Scientist: An arginine juts from a helix of our target, a bacterial ParE-like toxin domain-containing protein, at a site it shares with hydrophobic strand residues. The binder is a nanobody, numbered sequentially rather than by an antibody scheme.

The target is: MISHTTDRFRKALKELPDHIQHQAKVAFELWKKNPYHPSLRFKQIHSSKPIYSVRIGRGYRAIGVQEDEVMIWFWIGSHADYDKLITQI

The starting binder is: QVQLQESGGGLVQAGGSLRLSCAASGSYIALMIFDWDRQAPGKQRELVATINILGRTKYADSVKGRFTISRDNAKNTVYLQMNSLKPEDTAVYYCNAPSVASLRSDIRYWGQGTQVTVSS

Predicted starting complex, target first:
């Protein structure tokens, strides 16, 4: 499965601490090799639509949408913001 | 596959108020980031306000304290409350957003626009 990021995702990532930016890179490289690696906590977060999340370090998550053979990462934020977001979808 | 339609524009006296609405239909509306832009005759389009998927907002300096962007995800609608209107606010106002899957934020869905005219 091919992985892309939106430019809004990349802008949000740049506003995070440098160590989180590094952890995101590591997580996405691992996801490309083995998306089921336990550290990623890769899971579908919508009951019917192909919306997924992965863990980025201890306190962050990223959200993507799958279209065909492509995962498009469009959101990254704190776990607290993630918890609020998932109650709205 | 997303459609946006603005409403609520019109003619208003300086110092008055208007509330614009942007009705959205299509997939993943609650996950989209929405902007209001405006374009006056002979001028470049400018960003007025933005609201992210968590409801956090940013504003152009020229409208801070006067305009409020908000969203109602249950109704798939974004609003722009415009108070203390000035003749300089006269423009066509556009609701716009990228799709969730768009790799570039400059590739966006746009409404048809709604005219706001502020008379002195």
């Amino acid at each position: 499965m091919i992985s892309h990021t939106t430019d809004r995702f990349r802008k949000a990532l740049k506003e995070l601490p440098d160590h989180i930016q590094h952890q995101a890179k590591v997580a996405f490289e691992l996801w490309k090799k083995n998306p089921y690696h336990p550290s990623l906590r890769f899971k579908q977060i919508h009951s019917s639509k192909p919306i997924y999340s992965v863990r980025i370090g201890r306190g962050y998550r990223a959200i993507g949408v799958q279209e065909d053979e492509v995962m498009i990462w469009f959101w990254i934020g704190s776990h607290a913001d993630y918890d609020k977001l998932i109650t709205q979808i | 596959q997303v459609q946006l339609q603005e409403s609520g524009g019109g003619l208003v006296q300086a110092g008055g108020s208007l509330r614009l609405s942007c009705a959205a239909s299509g997939s993943y509306i609650a996950l989209m980031i929405f902007d209001w832009d405006r374009q006056a005759p002979g001028k470049q389009r400018e960003l007025v306000a933005t609201i992210n998927i968590l409801g956090r907002t940013k504003y152009a300096d020229s409208v801070k304290g006067r305009f409020t962007i908000s969203r109602d995800n249950a109704k798939n609608t974004v609003y722009l409350q415009m108070n203390s209107l000035k003749p300089e606010d006269t423009a066509v106002y556009y609701c716009n957003a990228p799709s969730v899957a768009s790799l570039r934020s400059d590739i966006r869905y746009w409404g048809q626009g709604t005219q706001v005219t502020v008379s002195s």

Colleague: The binder's Asp35 forms a salt bridge with that arginine, target Arg8. All the structures and binding outcomes here are computed predictions, not measurements. Each step is compared with the parent sequence, the best design so far.

Scientist: Does Arg56→Leu + Arg104→Phe weaken or strengthen the binder's grip?

Colleague: It greatly weakens the predicted grip. Arg56 in CDR2 forms a salt bridge with target Asp81, while Arg104 in CDR3 only grazes target Asp7. The variant cannot be placed reliably. Leucine offers the acid no polar partner, which may contribute.

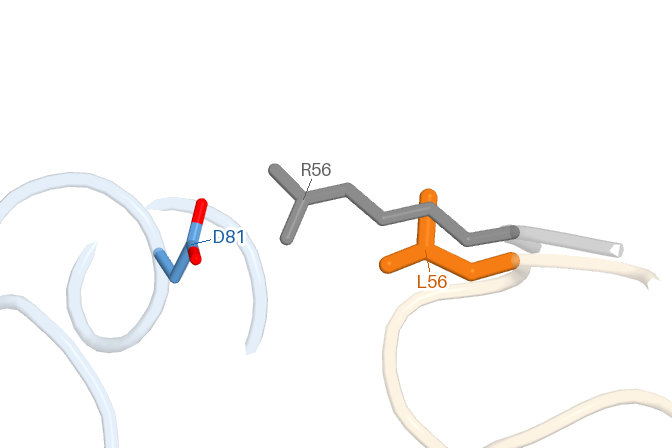
Arg56→Leu beside target Asp81, with the old side chain gray, the new one orange and target residues blue. Here and below, any dashes link polar atoms that lie close in one sampled model; the text counts only contacts that most of the models share.

Scientist: Would you keep Asp35→Tyr + Arg56→Lys or drop it?

Colleague: Drop it; predicted binding suffers. The salt bridges to target Arg8 and Asp81 both vanish, and neither replacement finds a lasting contact. Lysine preserves the charge without preserving the interaction.

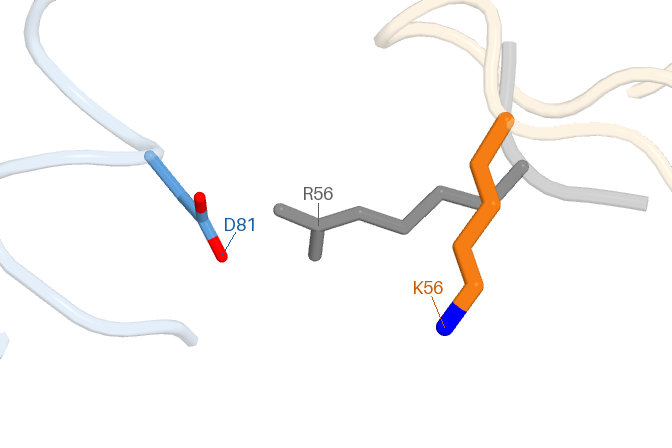
Arg56→Lys beside target Asp81.

Scientist: Does Tyr28→Asp + Ala101→Phe damage the interface?

Colleague: Yes, binding is expected to suffer badly. Tyr28 in CDR1 rests against target Lys49, Ile51 and Val65, and Ala101 in CDR3 against target Glu67. No dependable arrangement emerges afterward. Aspartate may forfeit hydrophobic packing, and phenylalanine may be too bulky.

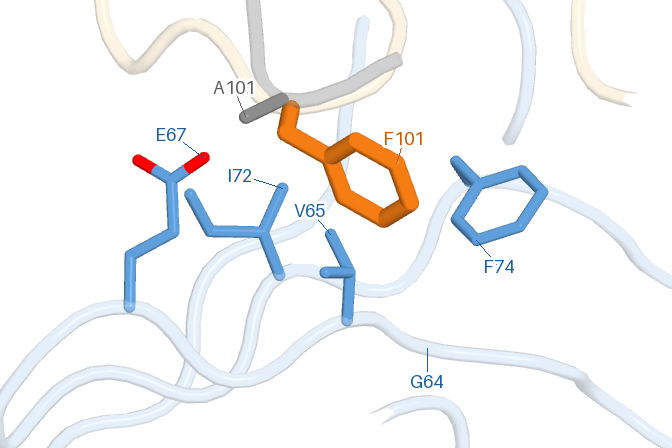
Ala101→Phe overlaid on the parent's pose, near target Val65, Glu67, Ile72 and Phe74.

Scientist: Does Tyr28→Asn + Ser105→Phe loosen or tighten the hold?

Colleague: It loosens the modelled hold sharply. Besides removing the Tyr28 ring, it alters Ser105 in CDR3, which hydrogen-bonds to target Asp7 and touches target Arg8. Phenylalanine lacks serine's hydroxyl, but with the variant's placement uncertain, either change could be responsible.

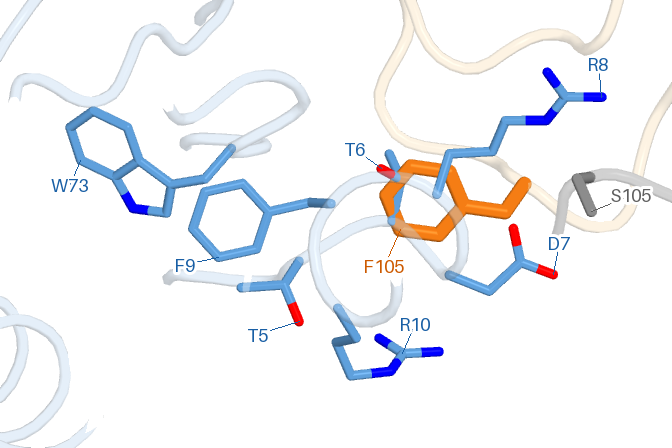
Ser105→Phe overlaid on the parent's pose, near target Thr6, Asp7 and Arg8.

Scientist: Would you keep or drop Ala30→Phe + Pro98→Gln?

Colleague: Keep it; predicted binding improves, and both changes enter the parent sequence. Ala30 in CDR1 merely brushes target Gln88, whereas Phe30 nestles against target His46, Ile51 and Ile89. In CDR3, Gln98 hydrogen-bonds to target Arg8, where proline has no stable contact.

Other contacts shift too: framework Asn73 gains a hydrogen bond to the target's Gln88 backbone, while binder Leu31, Ile33 and Ile53 lose some packing. Covering a hydrophobic patch and partnering the arginine could both help.

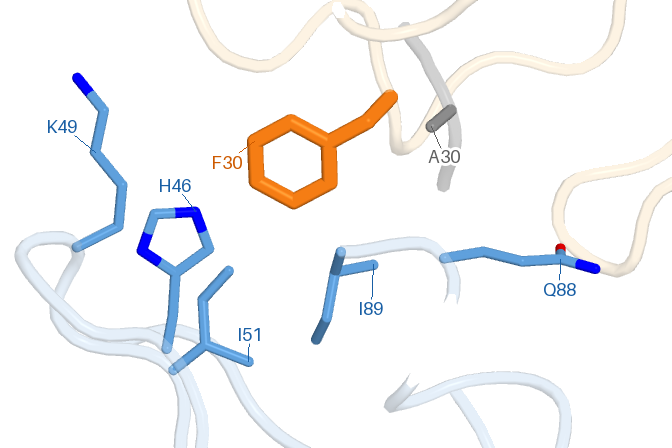
Ala30→Phe among target His46, Ile51, Gln88 and Ile89.

Scientist: Is Phe30→Leu + Leu103→Val harmful to the interface?

Colleague: Yes, predicted binding falls steeply. Leu30 touches target Lys49 and Ile89 but gives up His46 and Ile51. Leu103 in CDR3 lies against target His4, Thr6 and Ile72, a surface valine scarcely reaches. Both smaller side chains probably leave gaps.

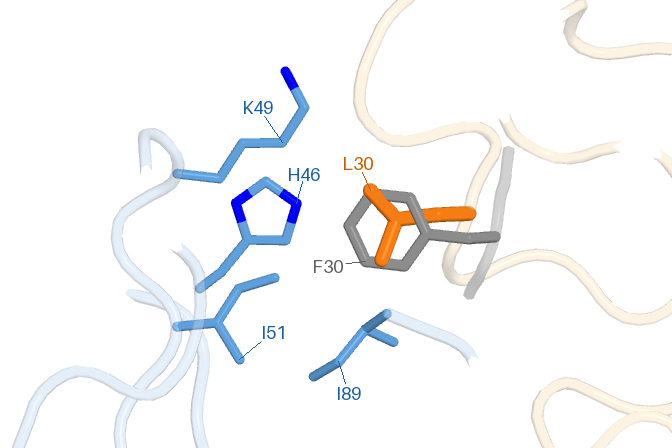
Phe30→Leu among target His46, Lys49, Ile51 and Ile89.

Scientist: Does Ile33→Val + Leu103→Met weaken or strengthen the grip?

Colleague: Neither; the computed grip is essentially unchanged, so the parent sequence stays. Position 33 in CDR1 skims target Arg8 either way. Met103 keeps leucine's contacts and adds target Thr5, suggesting that a flexible hydrophobic chain also fits there.

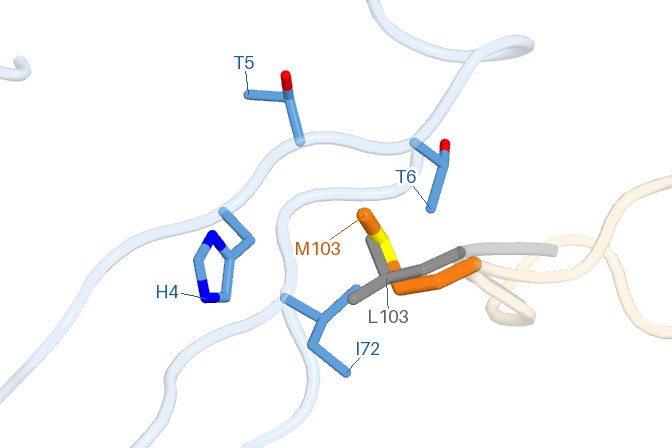
Leu103→Met beside target His4, Thr5, Thr6 and Ile72.

Scientist: Should Tyr28→Arg + Ile33→Val be kept?

Colleague: Drop it; predicted binding is far worse. Tyr28 leans on target Lys49 and Val65, while the variant finds no convincing fit. Since Val33 seems tolerated in the previous step, suspicion falls on Arg28, whose positive charge would sit near that lysine.

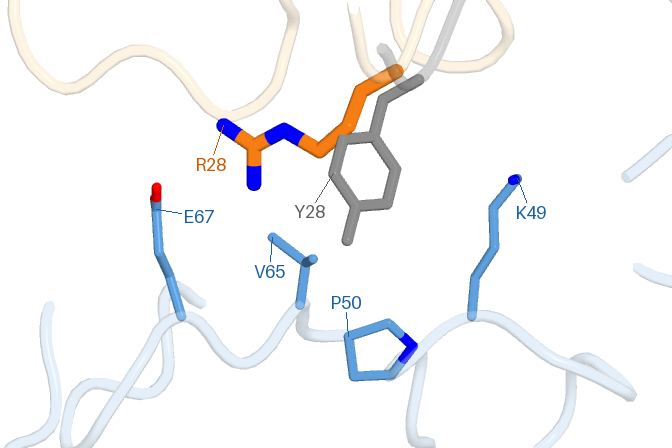
Tyr28→Arg near target Lys49, Pro50, Val65 and Glu67.

Scientist: Does Tyr28→Asp + Arg56→Lys hurt the interface?

Colleague: Yes, severely, in the prediction. The changes disturb both the ring against target Lys49 and Val65 and the partner of target Asp81, and no trustworthy complex results. In this pairing, an acid near the target lysine is no substitute.

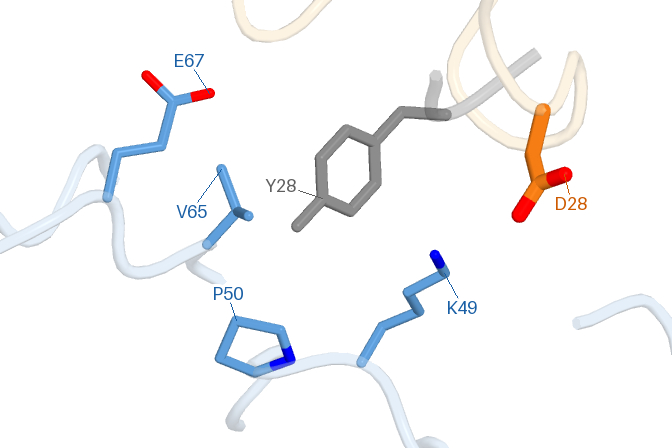
Tyr28→Asp overlaid on the parent's pose, near target Lys49 and Val65.

Scientist: Is the grip weaker or stronger with Tyr28→Phe + Ile33→Leu?

Colleague: Weaker, as modelled. Yet Phe28 keeps target Lys49 and Val65 and adds Pro50 and Ile51, while Leu33 now presses on target Arg8. The contacts don't explain the loss.

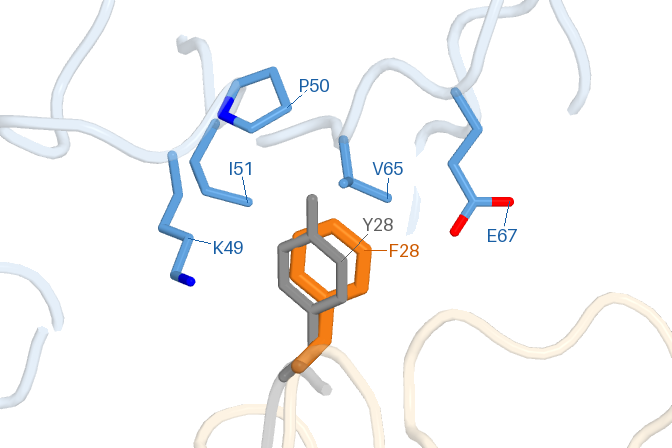
Tyr28→Phe among target Lys49, Pro50, Ile51 and Val65.

Scientist: Would you retain Phe30→Trp + Ser102→Leu?

Colleague: Drop it; computed binding suffers greatly. Phe30 fits against target His46, Ile51 and Ile89, and Ser102 in CDR3 just brushes target Thr6. The larger replacements may crowd these spots, though there is no reliable structure to confirm it.

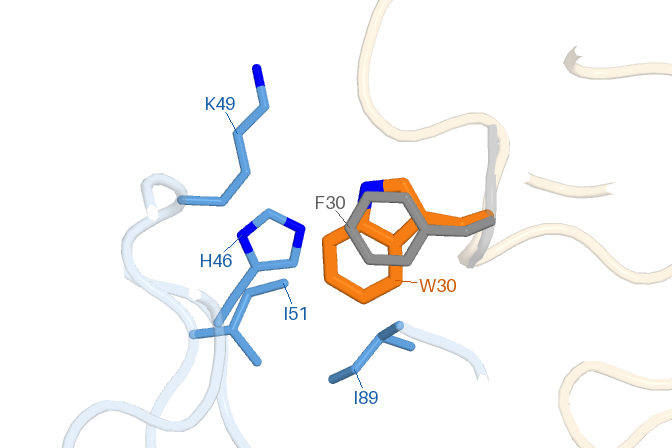
Phe30→Trp overlaid on the parent's pose, near target His46, Ile51 and Ile89.

Scientist: Does Ala101→Ile + Ile107→Tyr damage the interface?

Colleague: No, it is predicted to benefit binding, and both changes join the parent sequence. Ala101 by now touches target Phe74; isoleucine keeps that and reaches target Val65, although binder Leu103 loses target His4 and Ile72. Position 107 in CDR3 makes no lasting contact either way. Added hydrophobic packing is a plausible cause, but an indirect effect of Tyr107 remains possible.

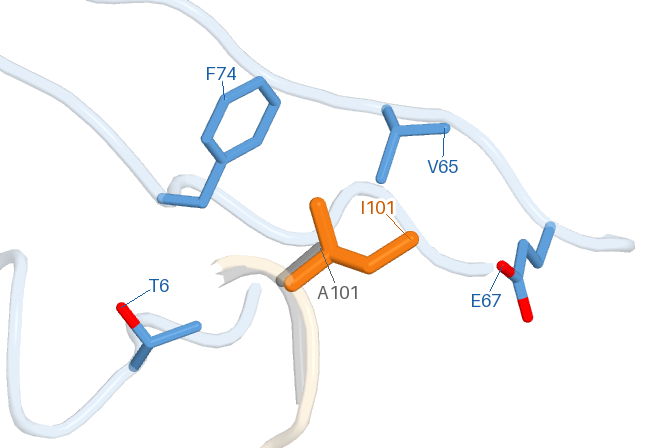
Ala101→Ile near target Val65, Glu67 and Phe74.

Scientist: What does Phe30→Tyr + Leu31→Tyr do to the grip?

Colleague: It weakens the predicted grip drastically. In the parent sequence, these CDR1 neighbors cover target His46, Ile51, Ile89 and, through Leu31, Phe74. The variant has no settled placement. Extra bulk and buried hydroxyls may suit this largely nonpolar surface poorly.

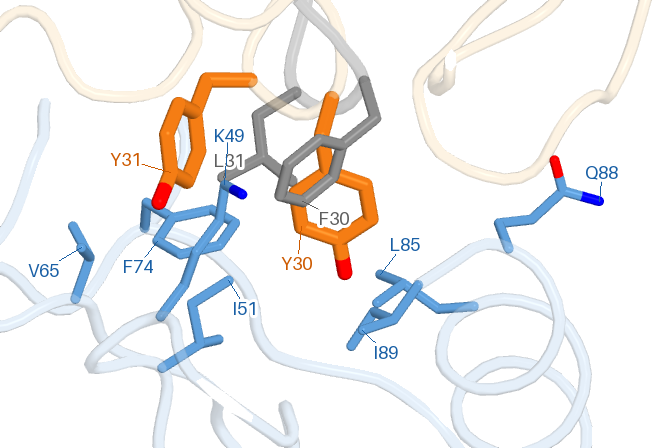
Phe30→Tyr + Leu31→Tyr near target Ile51, Phe74 and Ile89.

Scientist: Keep or drop Phe30→Ile + Ile53→Met?

Colleague: Drop it; modelled binding is much poorer. Ile30 holds only target Ile89. In CDR2, Ile53 sits against target Leu85, whereas methionine makes just glancing contacts. Shape appears to matter as well as hydrophobicity.

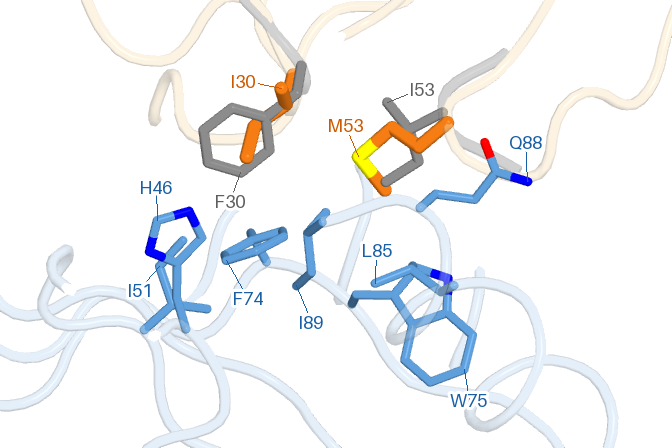
Phe30→Ile + Ile53→Met among target His46, Ile51, Leu85 and Ile89.

Scientist: Does Gln98→Asp + Val100→Leu impair the interface?

Colleague: Yes, binding is expected to suffer. Asp98 turns the hydrogen bond with target Arg8 into a salt bridge, and Leu100 in CDR3 keeps valine's contacts with target Arg8 and Phe74. However, binder Arg108 now lies near that arginine. Repulsion, crowding or the cost of burying an acid might outweigh the bridge.

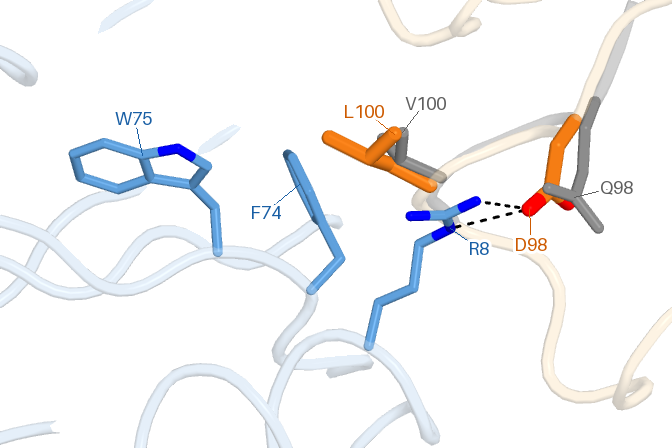
Gln98→Asp + Val100→Leu near target Arg8, Phe74 and Trp75.

Scientist: Does Arg56→Tyr + Lys58→Asn weaken or strengthen the hold?

Colleague: It strengthens the predicted hold, so both are carried forward. Arg56 pairs with target Asp81 but sits near the positive target Lys84. Tyr56 hydrogen-bonds to the acid and lies against the lysine, plausibly keeping a polar link without the repulsion. Position 58 in CDR2 has no persistent contact before or after, though its contribution cannot be separated.

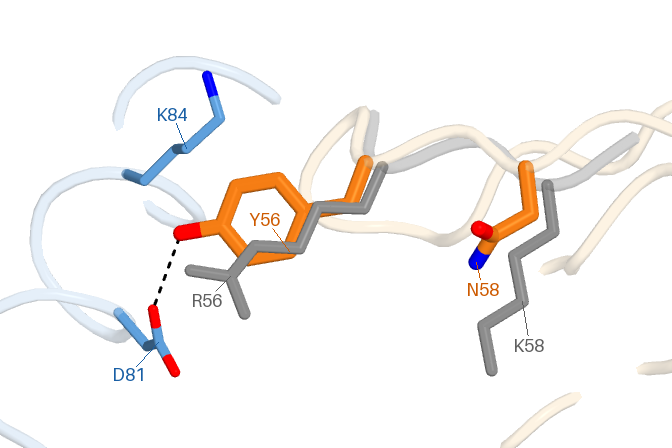
Arg56→Tyr + Lys58→Asn with target Asp81 and Lys84.

Scientist: Which design comes out best overall?

Colleague: The one carrying Ala30→Phe + Arg56→Tyr + Lys58→Asn + Pro98→Gln + Ala101→Ile + Ile107→Tyr. Its predicted binding is far better than the starting binder's, and its interface is confidently modelled.

Its sequence is: QVQLQESGGGLVQAGGSLRLSCAASGSYIFLMIFDWDRQAPGKQRELVATINILGYTNYADSVKGRFTISRDNAKNTVYLQMNSLKPEDTAVYYCNAQSVISLRSDYRYWGQGTQVTVSS

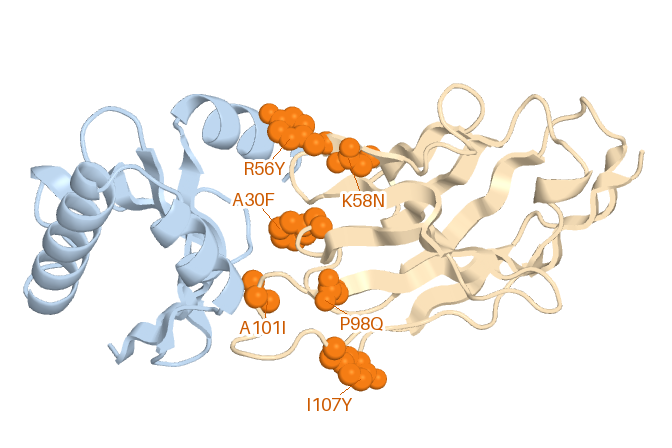
The final complex, with the target pale blue, the binder pale orange and side chains that differ from the start as orange spheres.

Scientist: What does this target want from a binder?

Colleague: The predictions favor well-fitted rings in CDR1: Tyr28 against target Lys49, Ile51 and Val65, and Phe30 against target His46, Ile51 and Ile89. Aliphatic side chains supply further packing, with binder Leu31, Val100 and Ile101 around target Phe74, binder Ile53 and Leu54 on target Leu85, and binder Leu103 on target Thr6. Neutral hydrogen-bonding partners suit the charged spots: Gln98 for target Arg8 and Tyr56 for target Asp81.

Because the changes come in pairs, single-position lessons are inferences. Still, the predictions argue against small polar or charged residues at 28, resizing or hydroxylating Phe30, shortening Leu103, and assuming that an extra salt bridge must help.